Reshaping a nanobody against a helical DUF2489 protein

A glycine sits in one of the helices of this target, a DUF2489 domain-containing protein from Gammaproteobacteria. Having no side chain, it leaves a low spot on the surface, with a phenylalanine next door and a glutamate one turn along. A nanobody covering this patch was put through a series of swaps. Every structure and every effect on binding described here was a computational prediction, with nothing measured.

Target sequence: MNASERKNITNLAQKIIDGSINIIEGCRQISSLKIEKEMRDNSDFLIIRGFESETDEYPLGIVRKNYNQESLRKLDKEIMTYLNESKPVILEACKNLIKKYGNSNV

Starting nanobody: QVQLQESGGGLVQAGGSLRLSCAASGNIVSTNVMGWYRQAPGKEREFVAAILPRGGTEYADSVKGRFTISRDNAKNTVYLQMNSLKPEDTAVYYCASNGTKYWGQGTQVTVSS

The two are predicted to dock like this:
Amino acid sequence: MNASERKNITNLAQKIIDGSINIIEGCRQISSLKIEKEMRDNSDFLIIRGFESETDEYPLGIVRKNYNQESLRKLDKEIMTYLNESKPVILEACKNLIKKYGNSNV
Amino acid sequence: QVQLQESGGGLVQAGGSLRLSCAASGNIVSTNVMGWYRQAPGKEREFVAAILPRGGTEYADSVKGRFTISRDNAKNTVYLQMNSLKPEDTAVYYCASNGTKYWGQGTQVTVSS
């Protein structure tokens, strides 16, 4: 695995941990990375991909203006309930990805 | 505290099937990521399968198409249906909850050639 691929996944994972990116958007970006097969078989990556797949229809950003307010309130409540238990698992997966693929140089 | 108890392991011939069960002490199976891992002698513990809160599943490549993870929320239990077993599947199988934070004691699966 090249250094660029390691940097891409660890940067995104750190942004999720730091809260500088929306956690669902972060999972979408990690899941869309073009990475080698050995990395795609990593359990932490597979867990994040599973969360992305379960939340892929949740509206973020500009697409939200295509929804009526009642629909948005319902969707937002459902995702908050989902994330109440799922967020710690996503964060642990992100920490593990950084530990495994993180740069050993400062 | 979460307690996980695996059962259903045993000795089976290659090509056979087994179903593992993991009973949880809390009402967590419907809301947590549940998973199966395995460890063969002299090897690191490796991922086998996971089931996510809305029913999505993920599998290691080595078991995909042969193993099926499922759950019964009413029984607070997770299952691993293992078909077309190979000697390479011989390992202690562990149930895990909330990522890898909670583990059961494991159940031995031995596949004879």
């Amino acid at each position: 695995m090249n250094a660029s691929e390691r940097k891409n996944i660890t940067n995104l994972a750190q942004k999720i941990i730091d809260g500088s990116i929306n956690i669902i958007e972060g999972c979408r970006q990690i899941s869309s990375l073009k990475i080698e097969k050995e990395m795609r078989d990593n359990s932490d990556f597979l867990i994040i991909r599973g969360f992305e797949s379960e939340t892929d229809e949740y509206p973020l950003g500009i697409v939200r203006k295509n929804y009526n307010q009642e629909s948005l309130r319902k969707l937002d409540k459902e995702i908050m309930t989902y994330l109440n238990e799922s967020k710690p698992v996503i964060l642990e997966a992100c920490k593990n990805l950084i530990k495994k693929y993180g740069n050993s140089n400062v | 505290q979460v307690q996980l108890q695996e059962s259903g392991g045993g000795l089976v011939q290659a090509g056979g099937s087994l179903r593992l069960s993991c009973a949880a002490s809390g009402n967590i199976v419907s809301t947590n990521v549940m998973g199966w891992y395995r460890q063969a002698p002299g090897k690191e513990r490796e991922f086998v399968a996971a089931i996510l809160p809305r029913g999505g599943t993920e599998y290691a490549d080595s078991v995909k198409g042969r193993f099926t993870i499922s759950r019964d929320n009413a029984k607070n239990t997770v299952y691993l249906q293992m078909n077309s077993l190979k000697p390479e599947d011989t390992a202690v199988y562990y149930c895990a909850s909330n990522g890898t934070k909670y583990w059961g004691q494991g159940t031995q699966v031995t596949v004879s050639s």

Numbering runs sequentially along each chain, without an antibody scheme. All swaps were in the binder, and each mutant was built on the baseline, the best design up to that point.

The first mutant was L52->R + P53->T + G56->S + G99->V. In CDR2, L52 had rested on the target's G50 and F51, P53 on its Y82, and G56 had made a backbone hydrogen bond to its E54. G99 in CDR3 only grazed the target. The set was predicted to disfavor binding heavily, and no reliable pose emerged. A charge on the nonpolar patch may have hurt, though any of the swaps could have contributed.

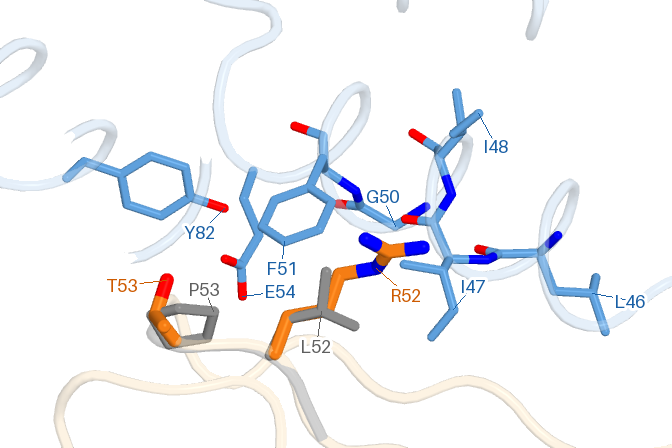
L52->R and P53->T near target G50, F51 and Y82, laid onto the earlier pose, with old side chains gray, new ones orange and target residues blue. Here and below, any dashes link polar atoms that lie close in one sampled model; the text goes by what most predictions agree on, which may be fewer bonds.

E58->W replaced a CDR2 glutamate that lay against the target's L46 and G50, formed a salt bridge with its R49 and hydrogen bonded to the G50 backbone. The predicted affinity came out far behind the baseline, with no convincing placement. Tryptophan was probably too bulky for a spot so close to the helix.

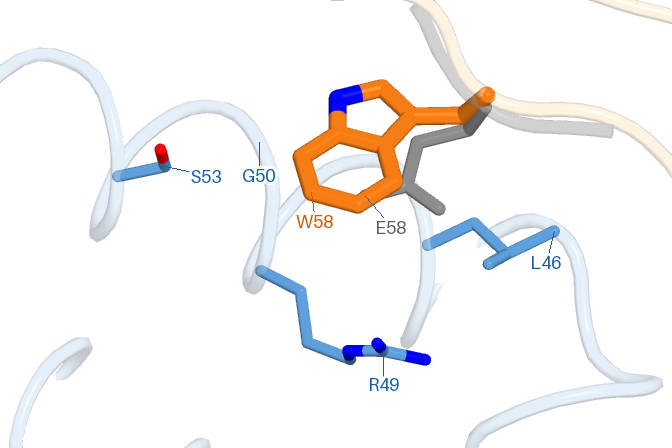
E58->W beside target L46, R49 and G50.

R54->Y + G55->K + G56->Q rewrote the turn of CDR2. All three old residues had hydrogen bonded to the target's E54 through their backbones, and R54 also bonded to that residue's backbone and leaned on target Y82. In the baseline, these swaps shifted modelled binding sharply for the worse and left the pose uncertain. Glycines permit backbone angles that other residues resist, so the turn may have lost the shape that cradled the glutamate.

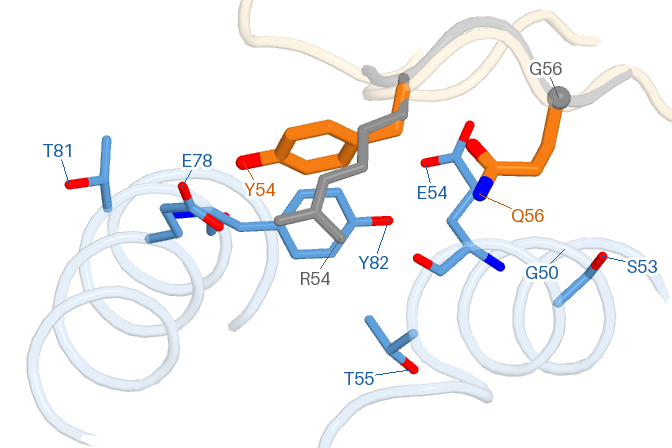
R54->Y and G56->Q around target E54 and Y82, laid onto the earlier pose.

L52->I exchanged the leucine on the target's G50 and F51 for its isomer. Relative to the baseline, the predicted interaction was much weaker, and the binder found no dependable position. Being hydrophobic was evidently not enough. Isoleucine branches right beside the backbone, which may crowd the loop or fit the low spot poorly.

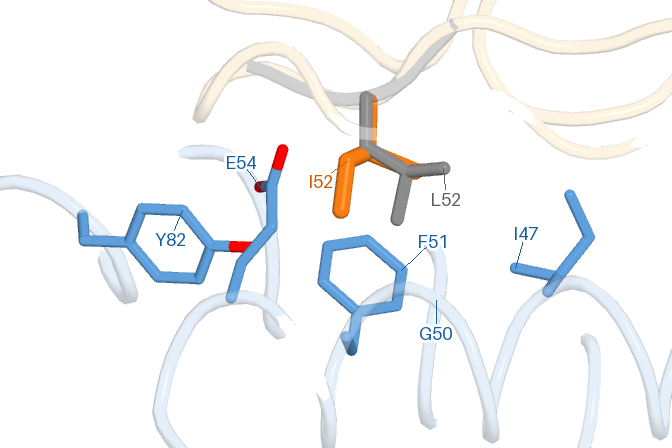
L52->I over target G50 and F51, laid onto the earlier pose.

E58->Q took the charge off the residue that paired with the target's R49 and touched its L46 and G50. The swap was predicted to favor binding, and it became the baseline. Q58 kept the packing but lost the salt bridge and the hydrogen bond, while binder D61 gained a backbone hydrogen bond to target D41. Since the target is rich in acidic residues, shedding a negative charge may have been worth more than the ion pair.

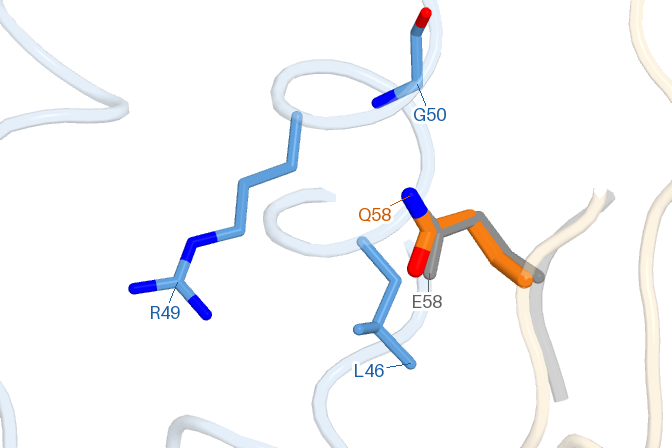
E58->Q next to target L46, R49 and G50.

Next came T31->R + L52->Q + G56->K. T31 in CDR1 had brushed the target's E85, L52 now touched its G50, F51 and E54, and G56 bonded to that same glutamate. Computed affinity fell far short of the baseline, and no pose was trustworthy. Positive charges near target glutamates did not suffice here, perhaps because glutamine made a poor substitute on the nonpolar patch.

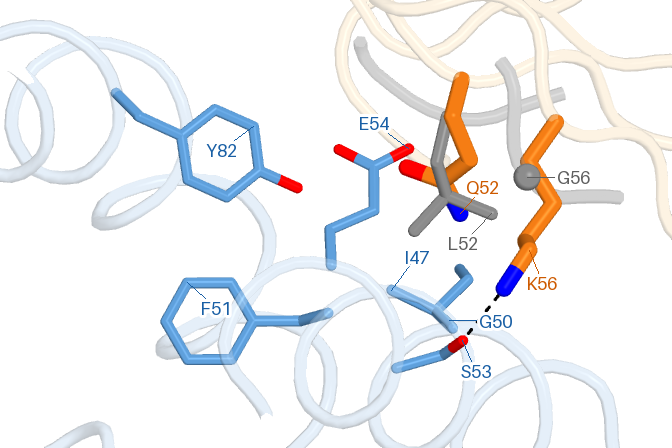
L52->Q and G56->K near target G50, F51 and E54.

V33->F + R54->Y + Y59->F + N98->S touched all three loops. V33 had sat on the target's F51 and V89 and R54 on its E54 and Y82, while Y59 and N98 made only glancing contact with its L46 and V89, respectively. Together they moved predicted binding in a strongly unfavorable direction, without a settled pose. Losing the arginine or crowding position 33 were both plausible causes.

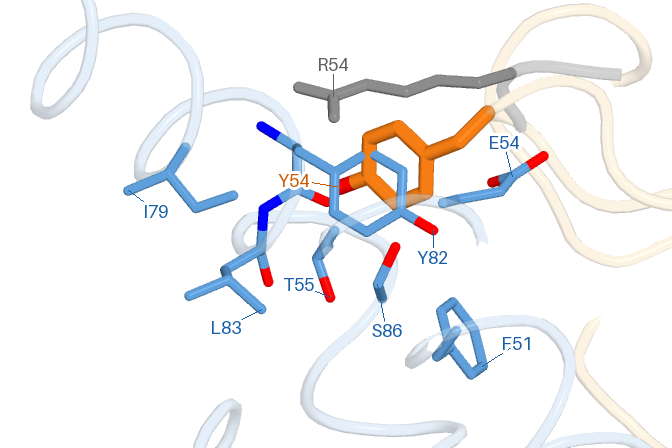
R54->Y near target E54 and Y82, laid onto the earlier pose.

L52->A trimmed the side chain covering the target's G50, F51 and E54 to a methyl group. This made the modelled interaction far weaker than the baseline's, and the complex was no longer well defined. A target glycine offers no side chain to meet the binder halfway, so alanine probably left a gap.

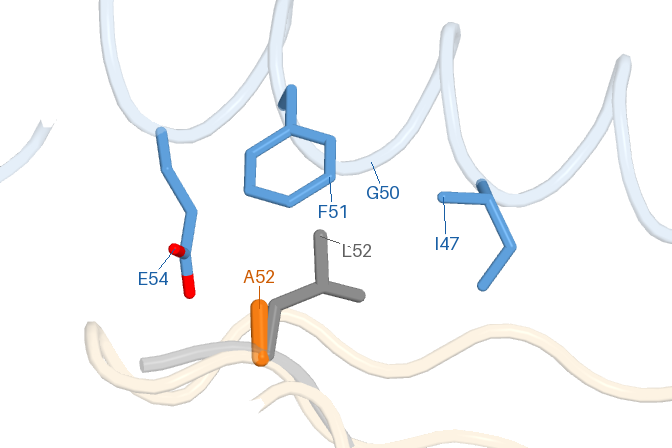
L52->A facing target G50, F51 and E54, laid onto the earlier pose.

L52->F + G56->N + N98->L changed that leucine again, along with the glycine bonded to the target's E54 and the asparagine skimming its V89. The combination favored binding in the prediction and was carried forward. F52 kept the leucine's contacts and reached target I47, which L98 also packed against. N56 retained the backbone bond, added another hydrogen bond to target E54 and lay against S53 beside it, and binder Q58 settled onto target R49. Broader coverage of the helix likely helped, though no single swap could take the credit.

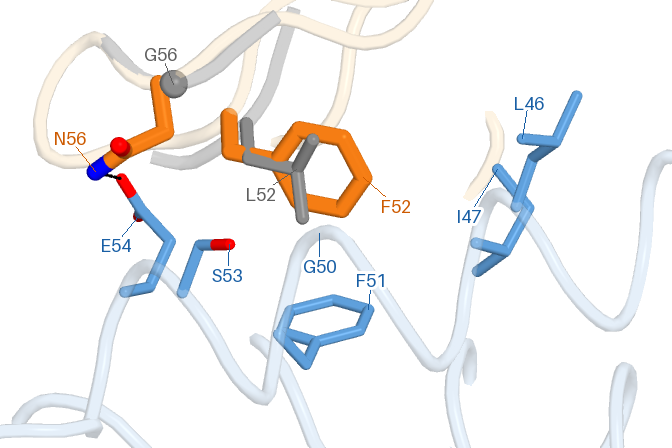
L52->F and G56->N along target I47, G50, F51, S53 and E54.

Q58->E restored the original glutamate where glutamine had been resting on the target's L46, R49 and G50. Its predicted affinity came out behind the baseline. The salt bridge to R49 returned, but the packing at this position vanished and the pose shifted, pulling binder V33 off target F51 and binder F52 off target I47. Here too, a neutral side chain lying on the helix seemed to serve better than an ion pair.

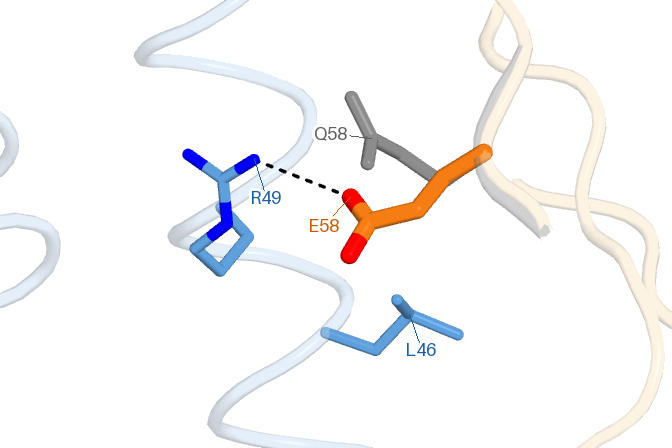
Q58->E by target L46 and R49, with the old binder laid onto the new pose.

V33->P + P53->R + L98->I altered residues that touched the target's F51, Y82 and I47, respectively. Placed in the baseline, they shifted computed binding a long way for the worse. R53 stayed on Y82 and formed a salt bridge with target E85, and I98 touched target S43 and I47. However, P33 had no lasting contact, the pose moved, and binder F52 left target I47 and F51. The new contacts apparently could not pay for uncovering the hydrophobic center.

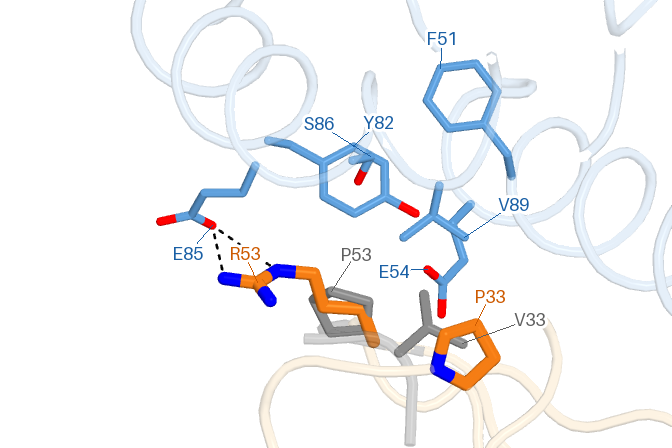
P53->R and V33->P near target F51, Y82, E85 and V89.

V33->I added a carbon to the CDR1 valine on the target's F51. The predicted interaction was neither stronger nor weaker to any clear degree, and the baseline stayed. I33 packed on target V89 instead, which looked like an even trade between hydrophobic contacts.

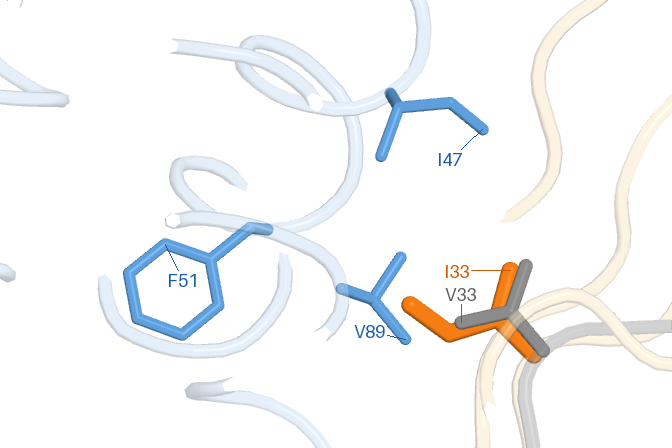
V33->I near target I47, F51 and V89.

The next mutant was I28->S + F52->L + N56->V + G99->Q. I28 had no regular partner, F52 spanned the target's I47, G50, F51 and E54, N56 touched its S53 and bonded to E54, and G99 scarcely met its V89. These swaps were predicted to favor binding, and the mutant took over as the baseline. S28 remained out of contact and L52 gave up target I47. V56 kept the backbone bond and packed on target G50, S53 and E54, while Q99 lay on target V89 and hydrogen bonded to the backbone of E85. Binder Q58 traded its contact with target R49 for a hydrogen bond to the backbone of L46. The new contacts at 56 and 99 were plausible contributors, but neither was isolated.

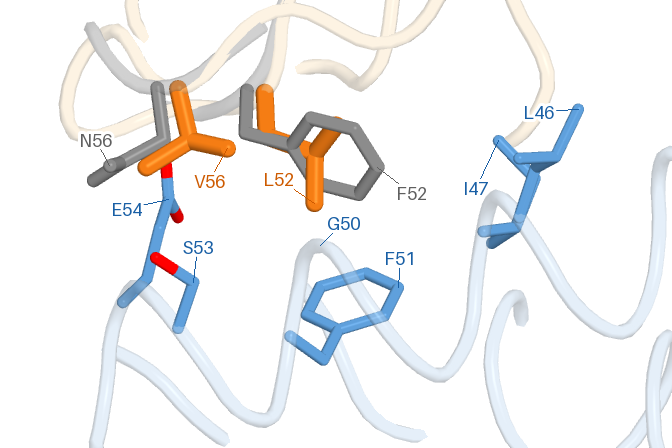
F52->L and N56->V against target I47, G50, F51, S53 and E54.

L52->F, this time alone, put the ring back where leucine covered the target's G50, F51 and E54. Modelled affinity came out about even, so leucine was kept. F52 regained target I47 while binder V33 lost a contact with target V89. Either residue seemed able to fill the spot, suggesting that the earlier gains came mostly from the accompanying swaps.

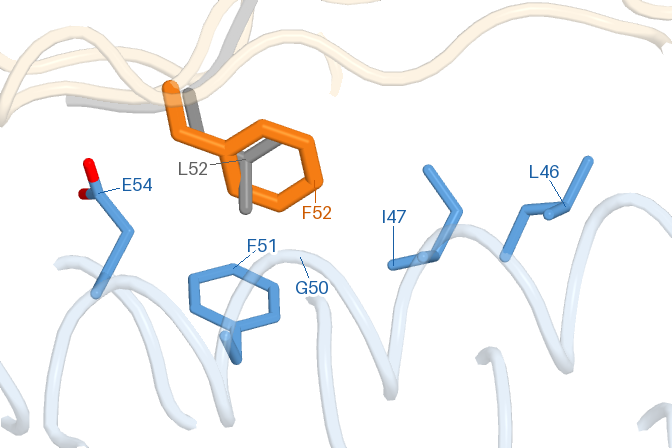
L52->F over target I47, G50, F51 and E54.

L52->R + R54->K + L98->F + K101->N replaced the leucine over the target's G50, the arginine on its E54 and Y82, the leucine on its I47 and V89, and a lysine that formed a salt bridge with its E92. Predicted binding shifted very unfavorably, and no credible pose remained. With several anchors altered at once, the cause could not be narrowed down.

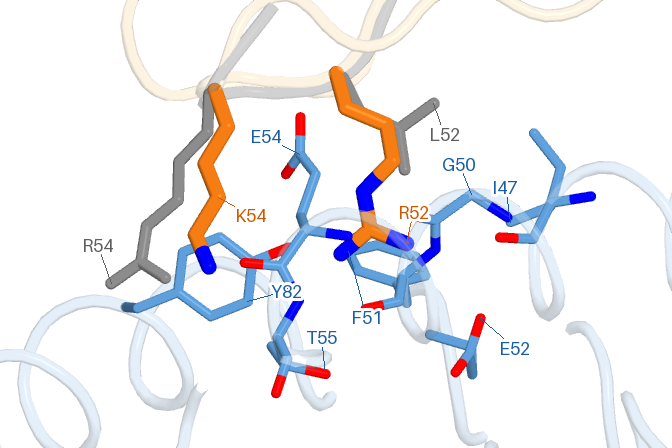
R54->K and L52->R near target G50, F51, E54 and Y82, laid onto the earlier pose.

L52->N + R54->L + G55->E + V56->N changed four CDR2 residues that all touched the target's E54, with L52 and V56 also covering its G50. The computed interaction was far weaker than the baseline's, and the placement was unreliable. Asparagine at 56 had been accommodated before, so suspicion fell on the other swaps, including the acid placed beside a target glutamate.

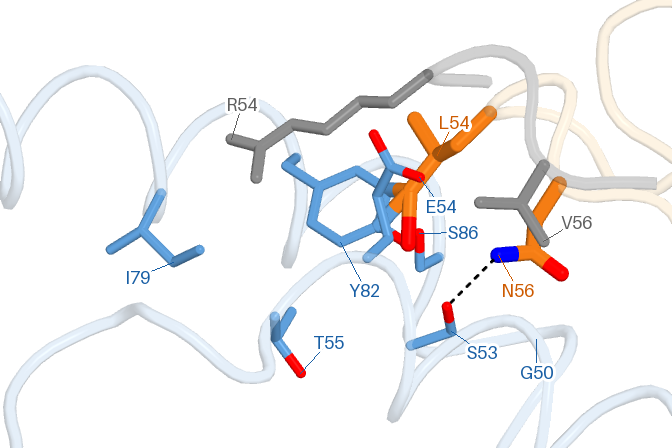
R54->L and V56->N around target S53, E54 and Y82.

L52->E put an acid in place of the leucine on the target's G50, F51 and E54. It was predicted to disfavor binding strongly, with no clear pose. A carboxylate there would probably lose its water against a nonpolar surface while being repelled by the target's glutamate.

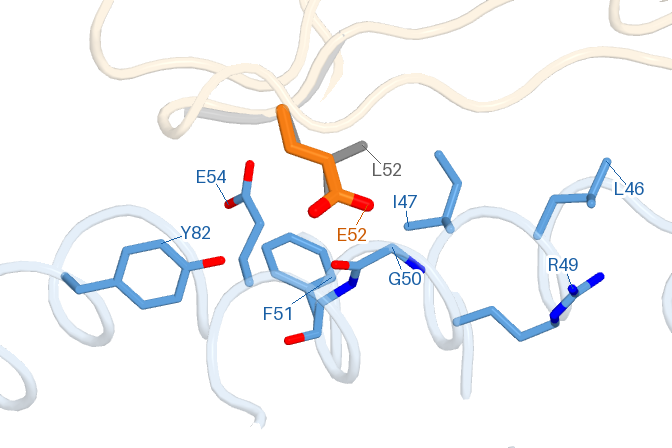
L52->E near target G50, F51 and E54, laid onto the earlier pose.

In P53->H + R54->L + V56->Q + Q99->H, the old P53 and R54 had shared the target's Y82, R54 and V56 had bonded to its E54, and Q99 had met its E85 and V89. The predicted affinity trailed the baseline by a wide margin, and the pose was again unresolved. Every mutant lacking binder R54 had fared this way, although none changed it alone.

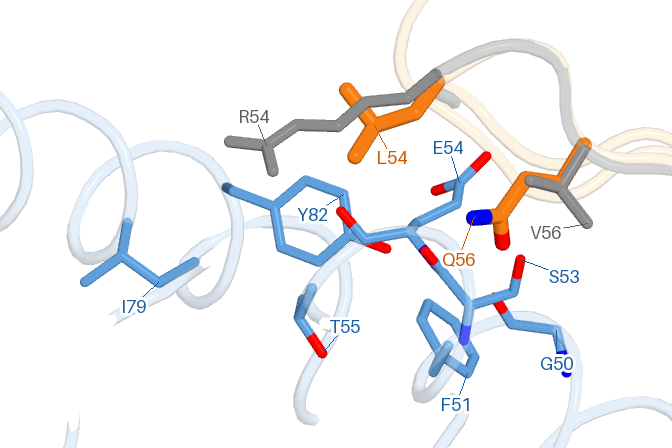
R54->L and V56->Q near target S53, E54 and Y82, laid onto the earlier pose.

V56->L lengthened the residue that packed on the target's G50, S53 and E54. In the baseline, it shifted modelled binding unfavorably. L56 kept the same partners and the backbone hydrogen bond, so the contacts did not explain the loss.

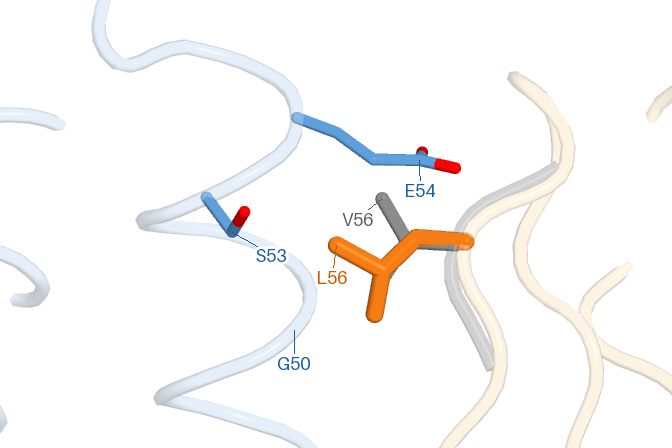
V56->L beside target G50, S53 and E54.

The best design overall was the one made by I28->S + F52->L + N56->V + G99->Q. Relative to the start it carried I28->S + G56->V + E58->Q + N98->L + G99->Q, and it was predicted to bind far better, with a confidently modelled interface.

Final nanobody: QVQLQESGGGLVQAGGSLRLSCAASGNSVSTNVMGWYRQAPGKEREFVAAILPRGVTQYADSVKGRFTISRDNAKNTVYLQMNSLKPEDTAVYYCASLQTKYWGQGTQVTVSS

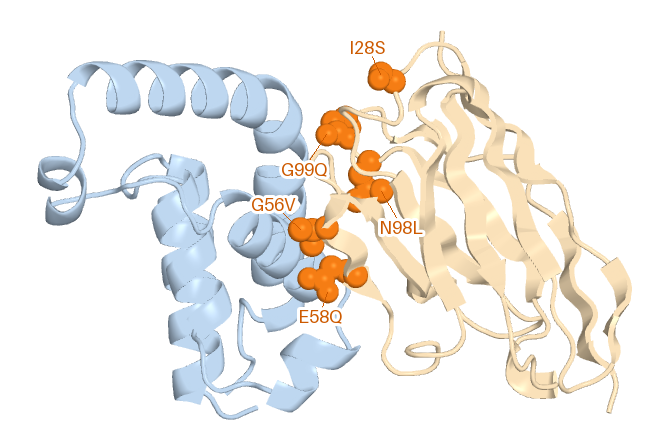
The whole final complex, with the target pale blue, the binder pale orange and the side chains that differ from the start as orange spheres.

For this target, the predictions favored leucine or phenylalanine at binder position 52, covering the target's G50 and F51. Isoleucine, alanine and glutamate each did badly there alone. They also favored keeping binder P53, R54 and G55, which held the target's Y82 and E54, although these were only ever changed alongside other residues. At 56, compact valine was preferred to leucine. At 58, neutral glutamine lying on the target's L46 and G50 beat both glutamate and bulky tryptophan.

Around that center, the favored design had a small branched hydrophobe at binder position 33, where valine and isoleucine did equally well. It placed leucine at 98 on the target's I47 and V89, and glutamine at 99 against the backbone of its E85, both introduced as parts of larger sets. Framework F47 stayed on the target's S43 and L46, and binder K101 paired with its E92. The predictions argued against charged or polar side chains at 52, wholesale changes to the CDR2 turn, and salt bridges bought at the cost of packing on the helix.